# A minibinder interface on a ChrR-like cupin protein

A tryptophan on a β-strand, with several prolines nearby, was the most distinctive residue of the site examined here. It belonged to a ChrR-like protein with a cupin domain from Nocardiopsaceae, the target of a 75-residue minibinder. All structures were predicted, and all effects on binding were computed from them rather than measured.

Target sequence: MSPNRAPVINPSAGIPDEIAIPAVPEDPRMWVPQAPNVWFRPLMLNTVTGQWCNLLKVTASGIVSRHRHPGAVFGYVIEGRWHYYEHDWVAEAGHFVYEPPGEIHTLAVPEDCDHMVTFFNISGAMVYVDEDGTQTGYEDVFTKIEMARAHYASVGLDGYVESLIR

Starting binder sequence: MESLEEKLKLVLEEIYEKAKENPDEDAFQLTGKIGEYQFQSIYLRDEEKFVAVVYVYKEGGRNAEEVYKIDLDKN

A model of the two together, with the target as the first chain:
């Protein structure tokens, strides 16, 4: 009798399904309008942790308005370039970006840049704020699900966002 | 100063012209600005009709003021 038998692993013990999909879509319907010149393409929406991943596409002069992240943000730039008004650096293709919890920033693509595409992993929320720090808006994984669900229904992709929810 | 309805007509005309210029594409996006409004739209080609979904924003606005789903063949 061998004492070296591998232990039985129970993969069905409530483990959510994995996701493997083409991130940058060929189908333009996959881009969900977020704001003028700003779209997101959801990749994973975790309703247990409140974390979500998406690609963000921002075209020339596009702005993601001033907001605070209560949780950490990780980014990787796939195409183009962008900057935060609040920082001196420019993020460009191939760059990794880390934003600590509590970071307040305003993302912009300048008018002389055609577009950018960046992967973001976002924890917690986006709390939109004015110059005085007063909340003017709020987004989290649940609002992103509702935005995506509504958009996909309007463009003939009913139910697609459900495949990305965890 | 043009009304939102008049500006939307201009957006629709642009979408229609772009669709004619791109007969092989099944879907594409347009963005633009007309007066105090910004829009972004997704154009869908179907076998016998063209459909546009148009998000319209007032300048400085983060949320769409109006969302239209428009059958371009029924003008």
């Amino acid at each position: 009798m061998s004492p070296n038998r591998a232990p039985v692993i129970n993969p069905s013990a409530g483990i959510p399904d994995e996701i493997a999909i083409p991130a940058v879509p060929e189908d333009p319907r996959m881009w969900v309008p977020q704001a003028p010149n700003v779209w997101f393409r959801p990749l994973m929406l975790n309703t247990v942790t409140g974390q979500w991943c998406n690609l963000l596409k921002v075209t020339a002069s596009g702005i993601v308005s001033r907001h605070r992240h209560p949780g950490a943000v990780f980014g990787y730039v796939i195409e183009g370039r962008w900057h935060y008004y609040e920082h001196d650096w420019v993020a460009e293709a191939g760059h990794f970006v880390y934003e600590p919890p509590g970071e307040i920033h305003t993302l912009a693509v300048p008018e002389d840049c055609d577009h950018m595409v960046t992967f973001f992993n976002i924890s917690g929320a986006m709390v939109y704020v004015d110059e005085d720090g007063t909340q003017t808006g709020y987004e989290d994984v649940f609002t992103k699900i509702e935005m995506a669900r509504a958009h996909y229904a309007s463009v003939g992709l009913d139910g697609y966002v459900e495949s990305l929810i965890r | 100063m043009e009304s939102l309805e008049e500006k939307l007509k201009l957006v629709l005309e642009e979408i229609y012209e772009k669709a004619k210029e791109n007969p092989d594409e099944d879907a594409f996006q347009l963005t633009g600005k007309i007066g105090e409004y910004q829009f972004q739209s997704i154009y869908l080609r179907d076998e016998e009709k063209f459909v546009a979904v148009v998000y319209v924003y007032k300048e400085g606005g983060r949320n769409a003021e109006e969302v239209y789903k428009i059958d371009l063949d029924k003008n």

In the starting model, the binder's first strand placed A27 against target P28 and T31 against the tryptophan, W39. Between them, binder Q29 touched target W31 and W39 and hydrogen-bonded to target K57. On the second strand, binder Q40 bonded to the backbone of target A35, N37 and V38. Elsewhere, binder L44, V53, Y55 and K69 met the target helix bearing H151, S154 and V155, while binder R62 reached from a loop to target Y128.

Each mutant was made from the best design so far, the incumbent, and compared with it. All mutations were in the binder.

## The loop arginine and the helix-facing side

Q29K+R62M lowered predicted binding relative to the starting design. The mutant could not be placed reliably on the target, so its contacts were unknown. A lysine at binder position 29 may have repelled target K57, the glutamine's former partner, and methionine could not reproduce the hydrogen bond from binder R62 to the backbone of target T136. Either mutation could have been responsible.

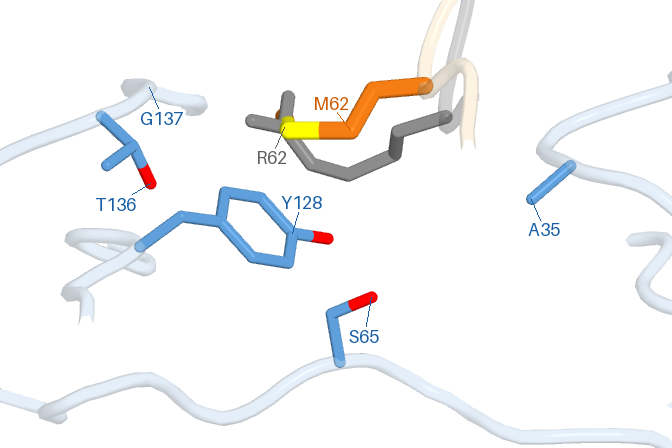
Binder mutation R62M near target Y128 and T136, with the old side chain in gray, the new one in orange and target residues in blue. These views use one predicted model apiece and draw its polar contacts as dashes; the description keeps to bonds found in a majority of the models.

The L44Y mutant's predicted affinity increased, and it became the incumbent. Like the leucine, this second-strand tyrosine rested against target R29 and V155. Nearby, binder I42 gained contact with target P33 and V155, and binder Q29 gained a hydrogen bond to the backbone of target P28. The larger ring may have covered the same surface more fully and helped its neighbours settle.

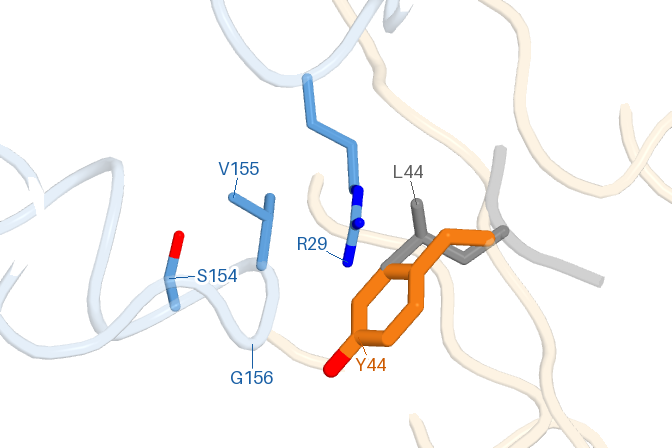
Binder mutation L44Y beside target R29, S154, V155 and G156.

The computed outcome of S41D+R62E was a loss of binding. Binder position 41, on the second strand, only grazed target W39 as either serine or aspartate. Glutamate at position 62 gave up the arginine's contacts with target Y128 and T136 and merely brushed target Q34, A35, P36 and V64. The charge reversal plausibly released the loop, although a cost from the aspartate could not be excluded.

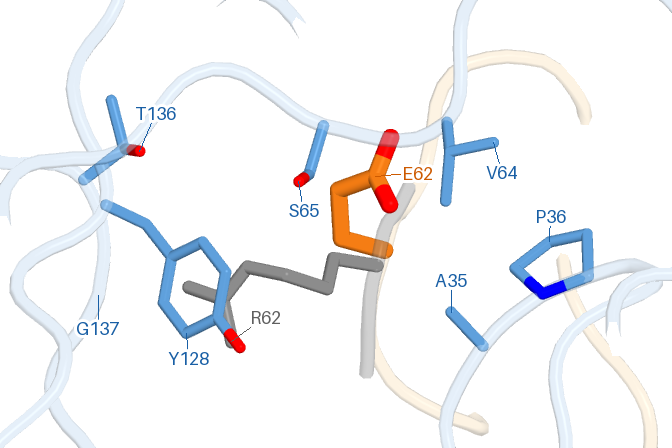
Binder mutation R62E with target A35, P36, V64, Y128 and T136.

In terms of modelled binding, R62F was a step backward from the incumbent. Phenylalanine still lay against target Y128 but had no side-chain donor for the backbone of T136. Binder Q40 also lost its bond to target N37, while regaining contact with P33. An aromatic ring apparently could not substitute for the arginine's reach and charged, hydrogen-bonding tip.

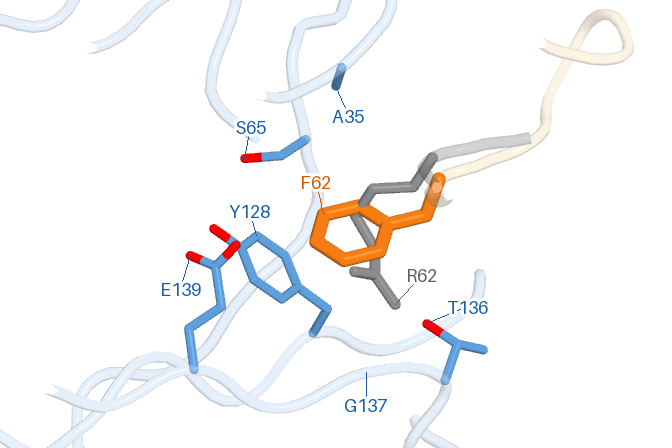
Binder mutation R62F with target Y128, T136 and E139.

## The first strand and the target tryptophans

The predicted affinity conferred by Q29M+T31V exceeded that of the incumbent, and both mutations were carried forward with L44Y. Methionine kept the packing against target P28, W31 and W39 without the glutamine's hydrogen bonds to P28 and K57, and valine kept the threonine's contact with W39. Binder Q38 gained a bond to target N37, while binder R62 lost its bond to target T136. The proline and tryptophan rings seemed to reward nonpolar cover more than polar contacts, though the separate effects of the mutations were unresolved.

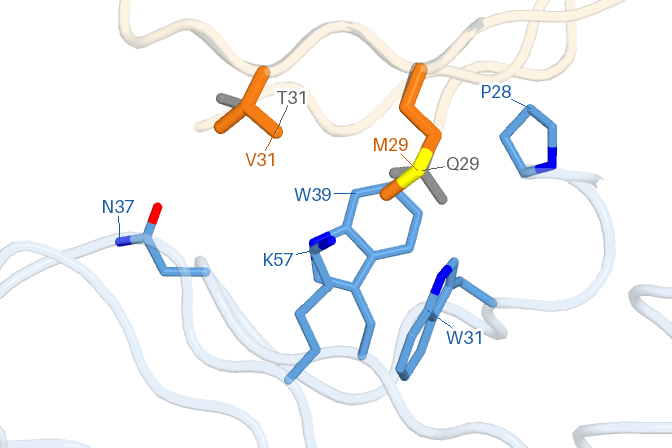
Binder mutations Q29M+T31V with target P28, W31, N37, W39 and K57.

A27F+V31Y sent predicted binding sharply down. The small alanine and valine had sat directly against target P28 and W39, respectively, and no dependable arrangement of the complex emerged with aromatic rings in their place. Crowding at one or both positions was a reasonable explanation.

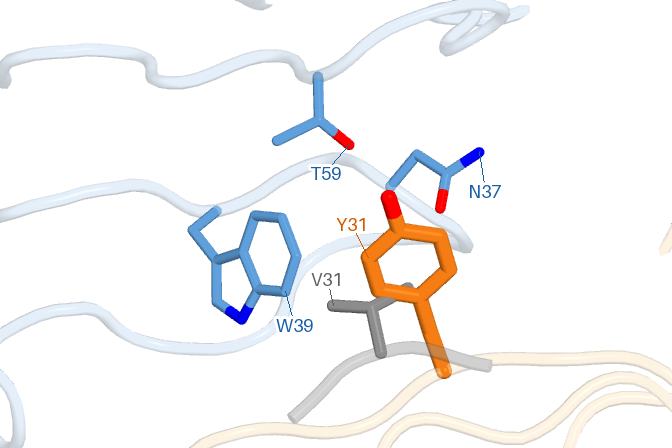
Binder mutation V31Y with target N37, W39 and T59.

## The second strand and the turn around target P36

The Q38D mutant's computed affinity decreased greatly. Aspartate stayed against target P36 but lost the glutamine's hydrogen bond to target N37. Other contacts returned without compensating: binder Q40 with target P33 and V38, and binder R62 with target T136. The contacts alone hardly explained so large a loss, which may have reflected the cost of holding a charge against a proline ring, or aspartate's poor fit to β-strands.

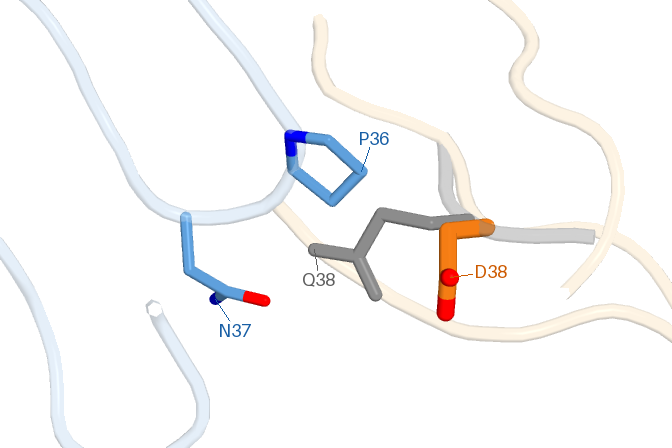
Binder mutation Q38D beside target P36 and N37.

F28G+Q40N produced a large gain in predicted binding, and this mutant became the incumbent. Asparagine retained the glutamine's packing against target P36 and W39 and its bonds to the backbone of A35 and N37, adding contact with target P33 and a backbone bond to V38. Binder position 28 had little contact with target P28 before or after. Binder V31 now reached target N37, whereas binder Q38 lost its bond to that residue and binder I42 left target V155.

The shorter amide may have fitted the target backbone more closely, and removing the phenylalanine may have let the first strand adjust. Neither mutation could be credited alone, especially as glutamine had made the same added contacts in the starting design.

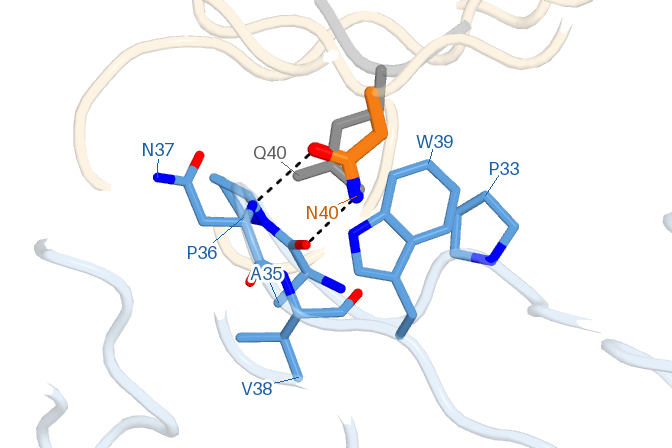
Binder mutation Q40N with target P33, A35, P36, N37, V38 and W39.

For modelled binding, Q38T was neither a clear gain nor a clear loss, and the incumbent kept its glutamine. Threonine leaned on target P36 just as glutamine did. Read beside the aspartate result, this suggested that a shorter side chain was acceptable here if it was neutral and suited to a strand.

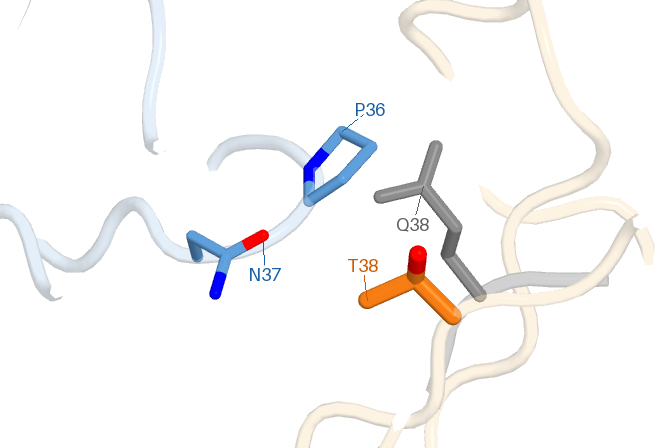
Binder mutation Q38T beside target P36 and N37.

The affinity predicted for N40F+Y57S trailed far behind that of the incumbent, and the binder's position became uncertain. Phenylalanine could not supply the asparagine's hydrogen bonds to the target backbone and needed more room. Serine removed the third-strand ring that had covered target A35 and P36. Both changes probably weakened the hold on the same turn, in unknown proportions.

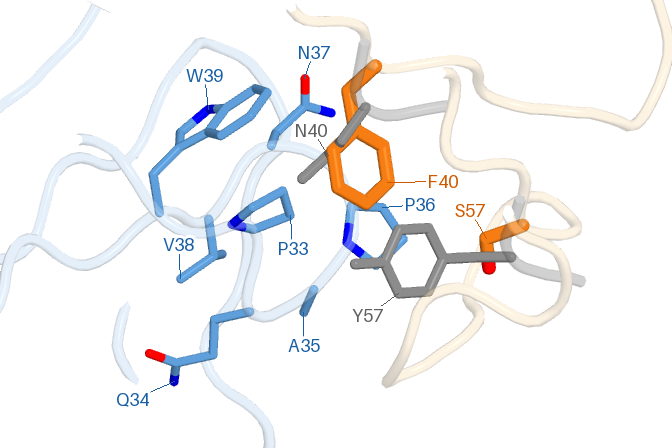
Binder mutations N40F+Y57S along the target segment from P33 to W39.

## The margins of the interface

With R62L, computed binding fell steeply. Leucine touched target T136 as well as Y128, but binder N40 lost its contact with target P33 and its bond to V38, while binder Y57 gained contact with target Q34. The incumbent's arginine no longer bonded to T136, so that bond could not explain the preference for arginine. Its length or positive charge was the likelier reason, consistent with every replacement tried.

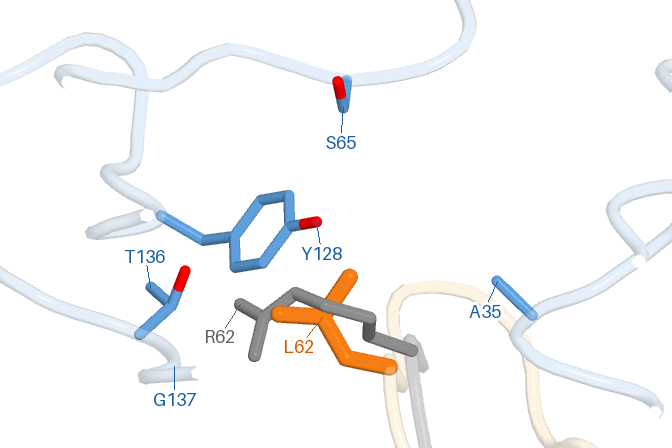
Binder mutation R62L with target S65, Y128, T136 and G137.

The G28V mutant's expected affinity decreased markedly. Glycine had only skimmed target P28, and valine made no persistent contact with the target, yet binder I42 lost its packing against target P33 and H151. The effect was therefore probably indirect, with a side chain at position 28 altering the shape or seating of the sheet. This suggested, without proving, that F28G had contributed to the earlier gain.

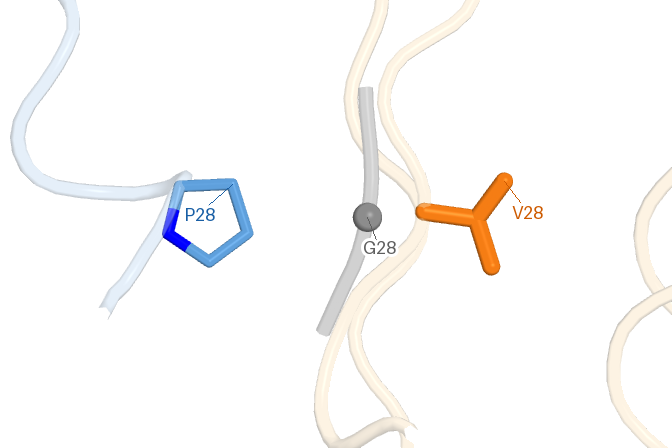
Binder mutation G28V near target P28.

## The sheet between the tryptophans and the target helix

The predicted result of M29R+Y44N was a severe loss of binding, with no well-defined complex. The arginine put a charge where methionine had covered target P28, W31 and W39, close to the like-charged target K57. The asparagine removed the ring that had lain against target R29 and V155. Loss of nonpolar packing at either site could have accounted for the result.

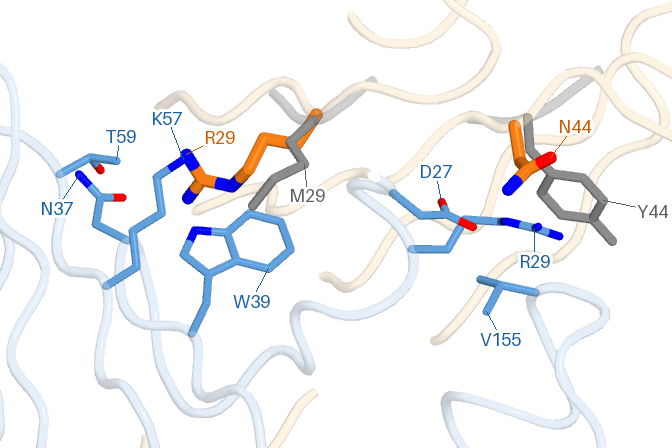
Binder mutations M29R+Y44N laid onto the earlier design's pose, with target R29, W39, K57 and V155.

In computed binding, I42Y+Y55E was a long step backward. Binder I42 had fitted among target R29, P33, W39 and H151, while binder Y55 had touched P33 and hydrogen-bonded to H151. No trustworthy placement was found for the mutant. Tyrosine may have overfilled the isoleucine's space, and glutamate may have left a charge in a largely nonpolar setting.

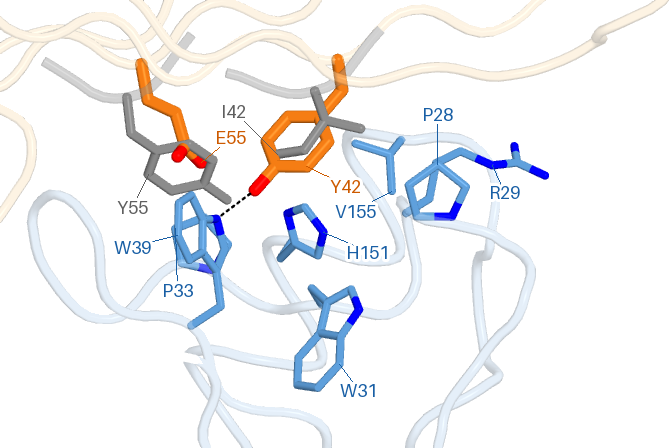
Binder mutations I42Y+Y55E with target R29, P33, W39 and H151.

The modelled affinity of Y55F+Y57R fell far short of the incumbent's, and its binding geometry was unresolved. Phenylalanine lacked the hydroxyl that had bonded to target H151, and arginine replaced the ring over target A35 and P36 with a flexible, charged chain. Neither third-strand tyrosine had been mutated alone, so the value of the hydroxyl could not be separated from that of the neighbouring ring.

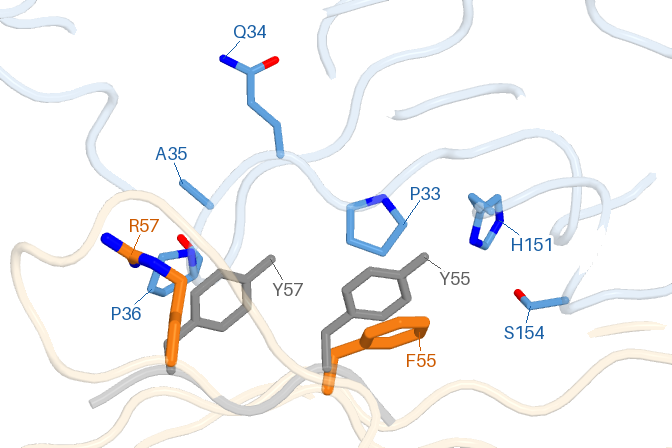
Binder mutations Y55F+Y57R laid onto the earlier design's pose, with target P33, A35, P36 and H151.

L30K+K69R brought predicted binding far below that of the incumbent, again without a reliable model of the complex. Binder L30, on the first strand, had scarcely met target W39, so lysine there may have disturbed the binder's own packing. On the fourth strand, binder K69 had bonded to the backbone of target S154, and arginine preserved its charge but changed its geometry. The contacts did not establish a cause.

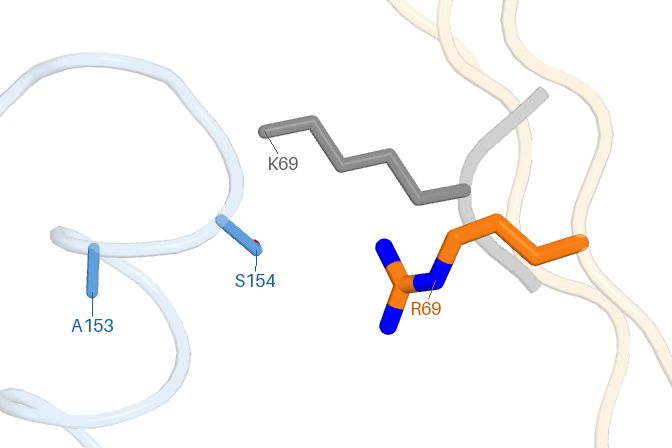
Binder mutation K69R laid onto the earlier design's pose, with target A153 and S154.

## The interface as a whole

The best design was the incumbent established by F28G+Q40N. It carried F28G+Q29M+T31V+Q40N+L44Y and was predicted to bind far better than the starting design, with a confidently modelled interface.

Final binder sequence: MESLEEKLKLVLEEIYEKAKENPDEDAGMLVGKIGEYQFNSIYYRDEEKFVAVVYVYKEGGRNAEEVYKIDLDKN

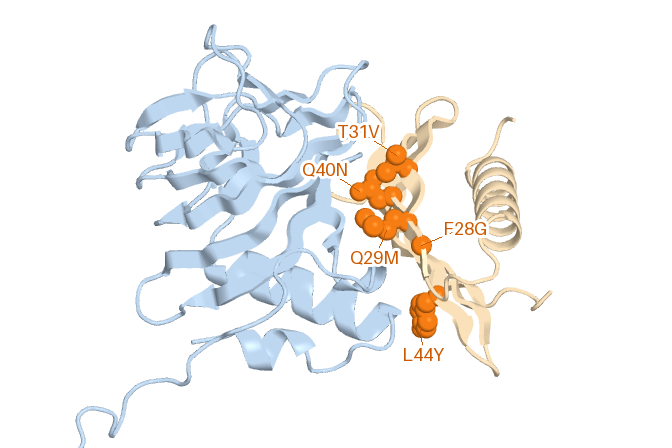
The whole final complex, with the target in pale blue, the binder in pale orange and side chains that differ from the start as orange spheres.

The predictions favored a sheet that covered target P28, W31, P33 and W39 with nonpolar side chains of modest size, as in binder A27, M29, V31 and I42. Beside these, they favored a short amide at binder position 40, bonded to the backbone of target A35, N37 and V38, together with glycine at binder position 28. Tyrosine was preferred to leucine at position 44, against target R29 and V155, and arginine was preferred at position 62, against target Y128. Neutral glutamine or threonine suited binder position 38. The favored design also retained Y55 and Y57 against target H151 and the P36 turn, and V53 and K69 against the target helix, although none of these was tested alone.

The predictions disfavored aspartate at binder position 38, valine at 28 and hydrophobic substitutes for R62. On the weaker evidence of paired mutations, they also argued against aromatic bulk at binder positions 27, 31, 40 and 42, positive charge at 29 and 30, and replacement of the interface tyrosines.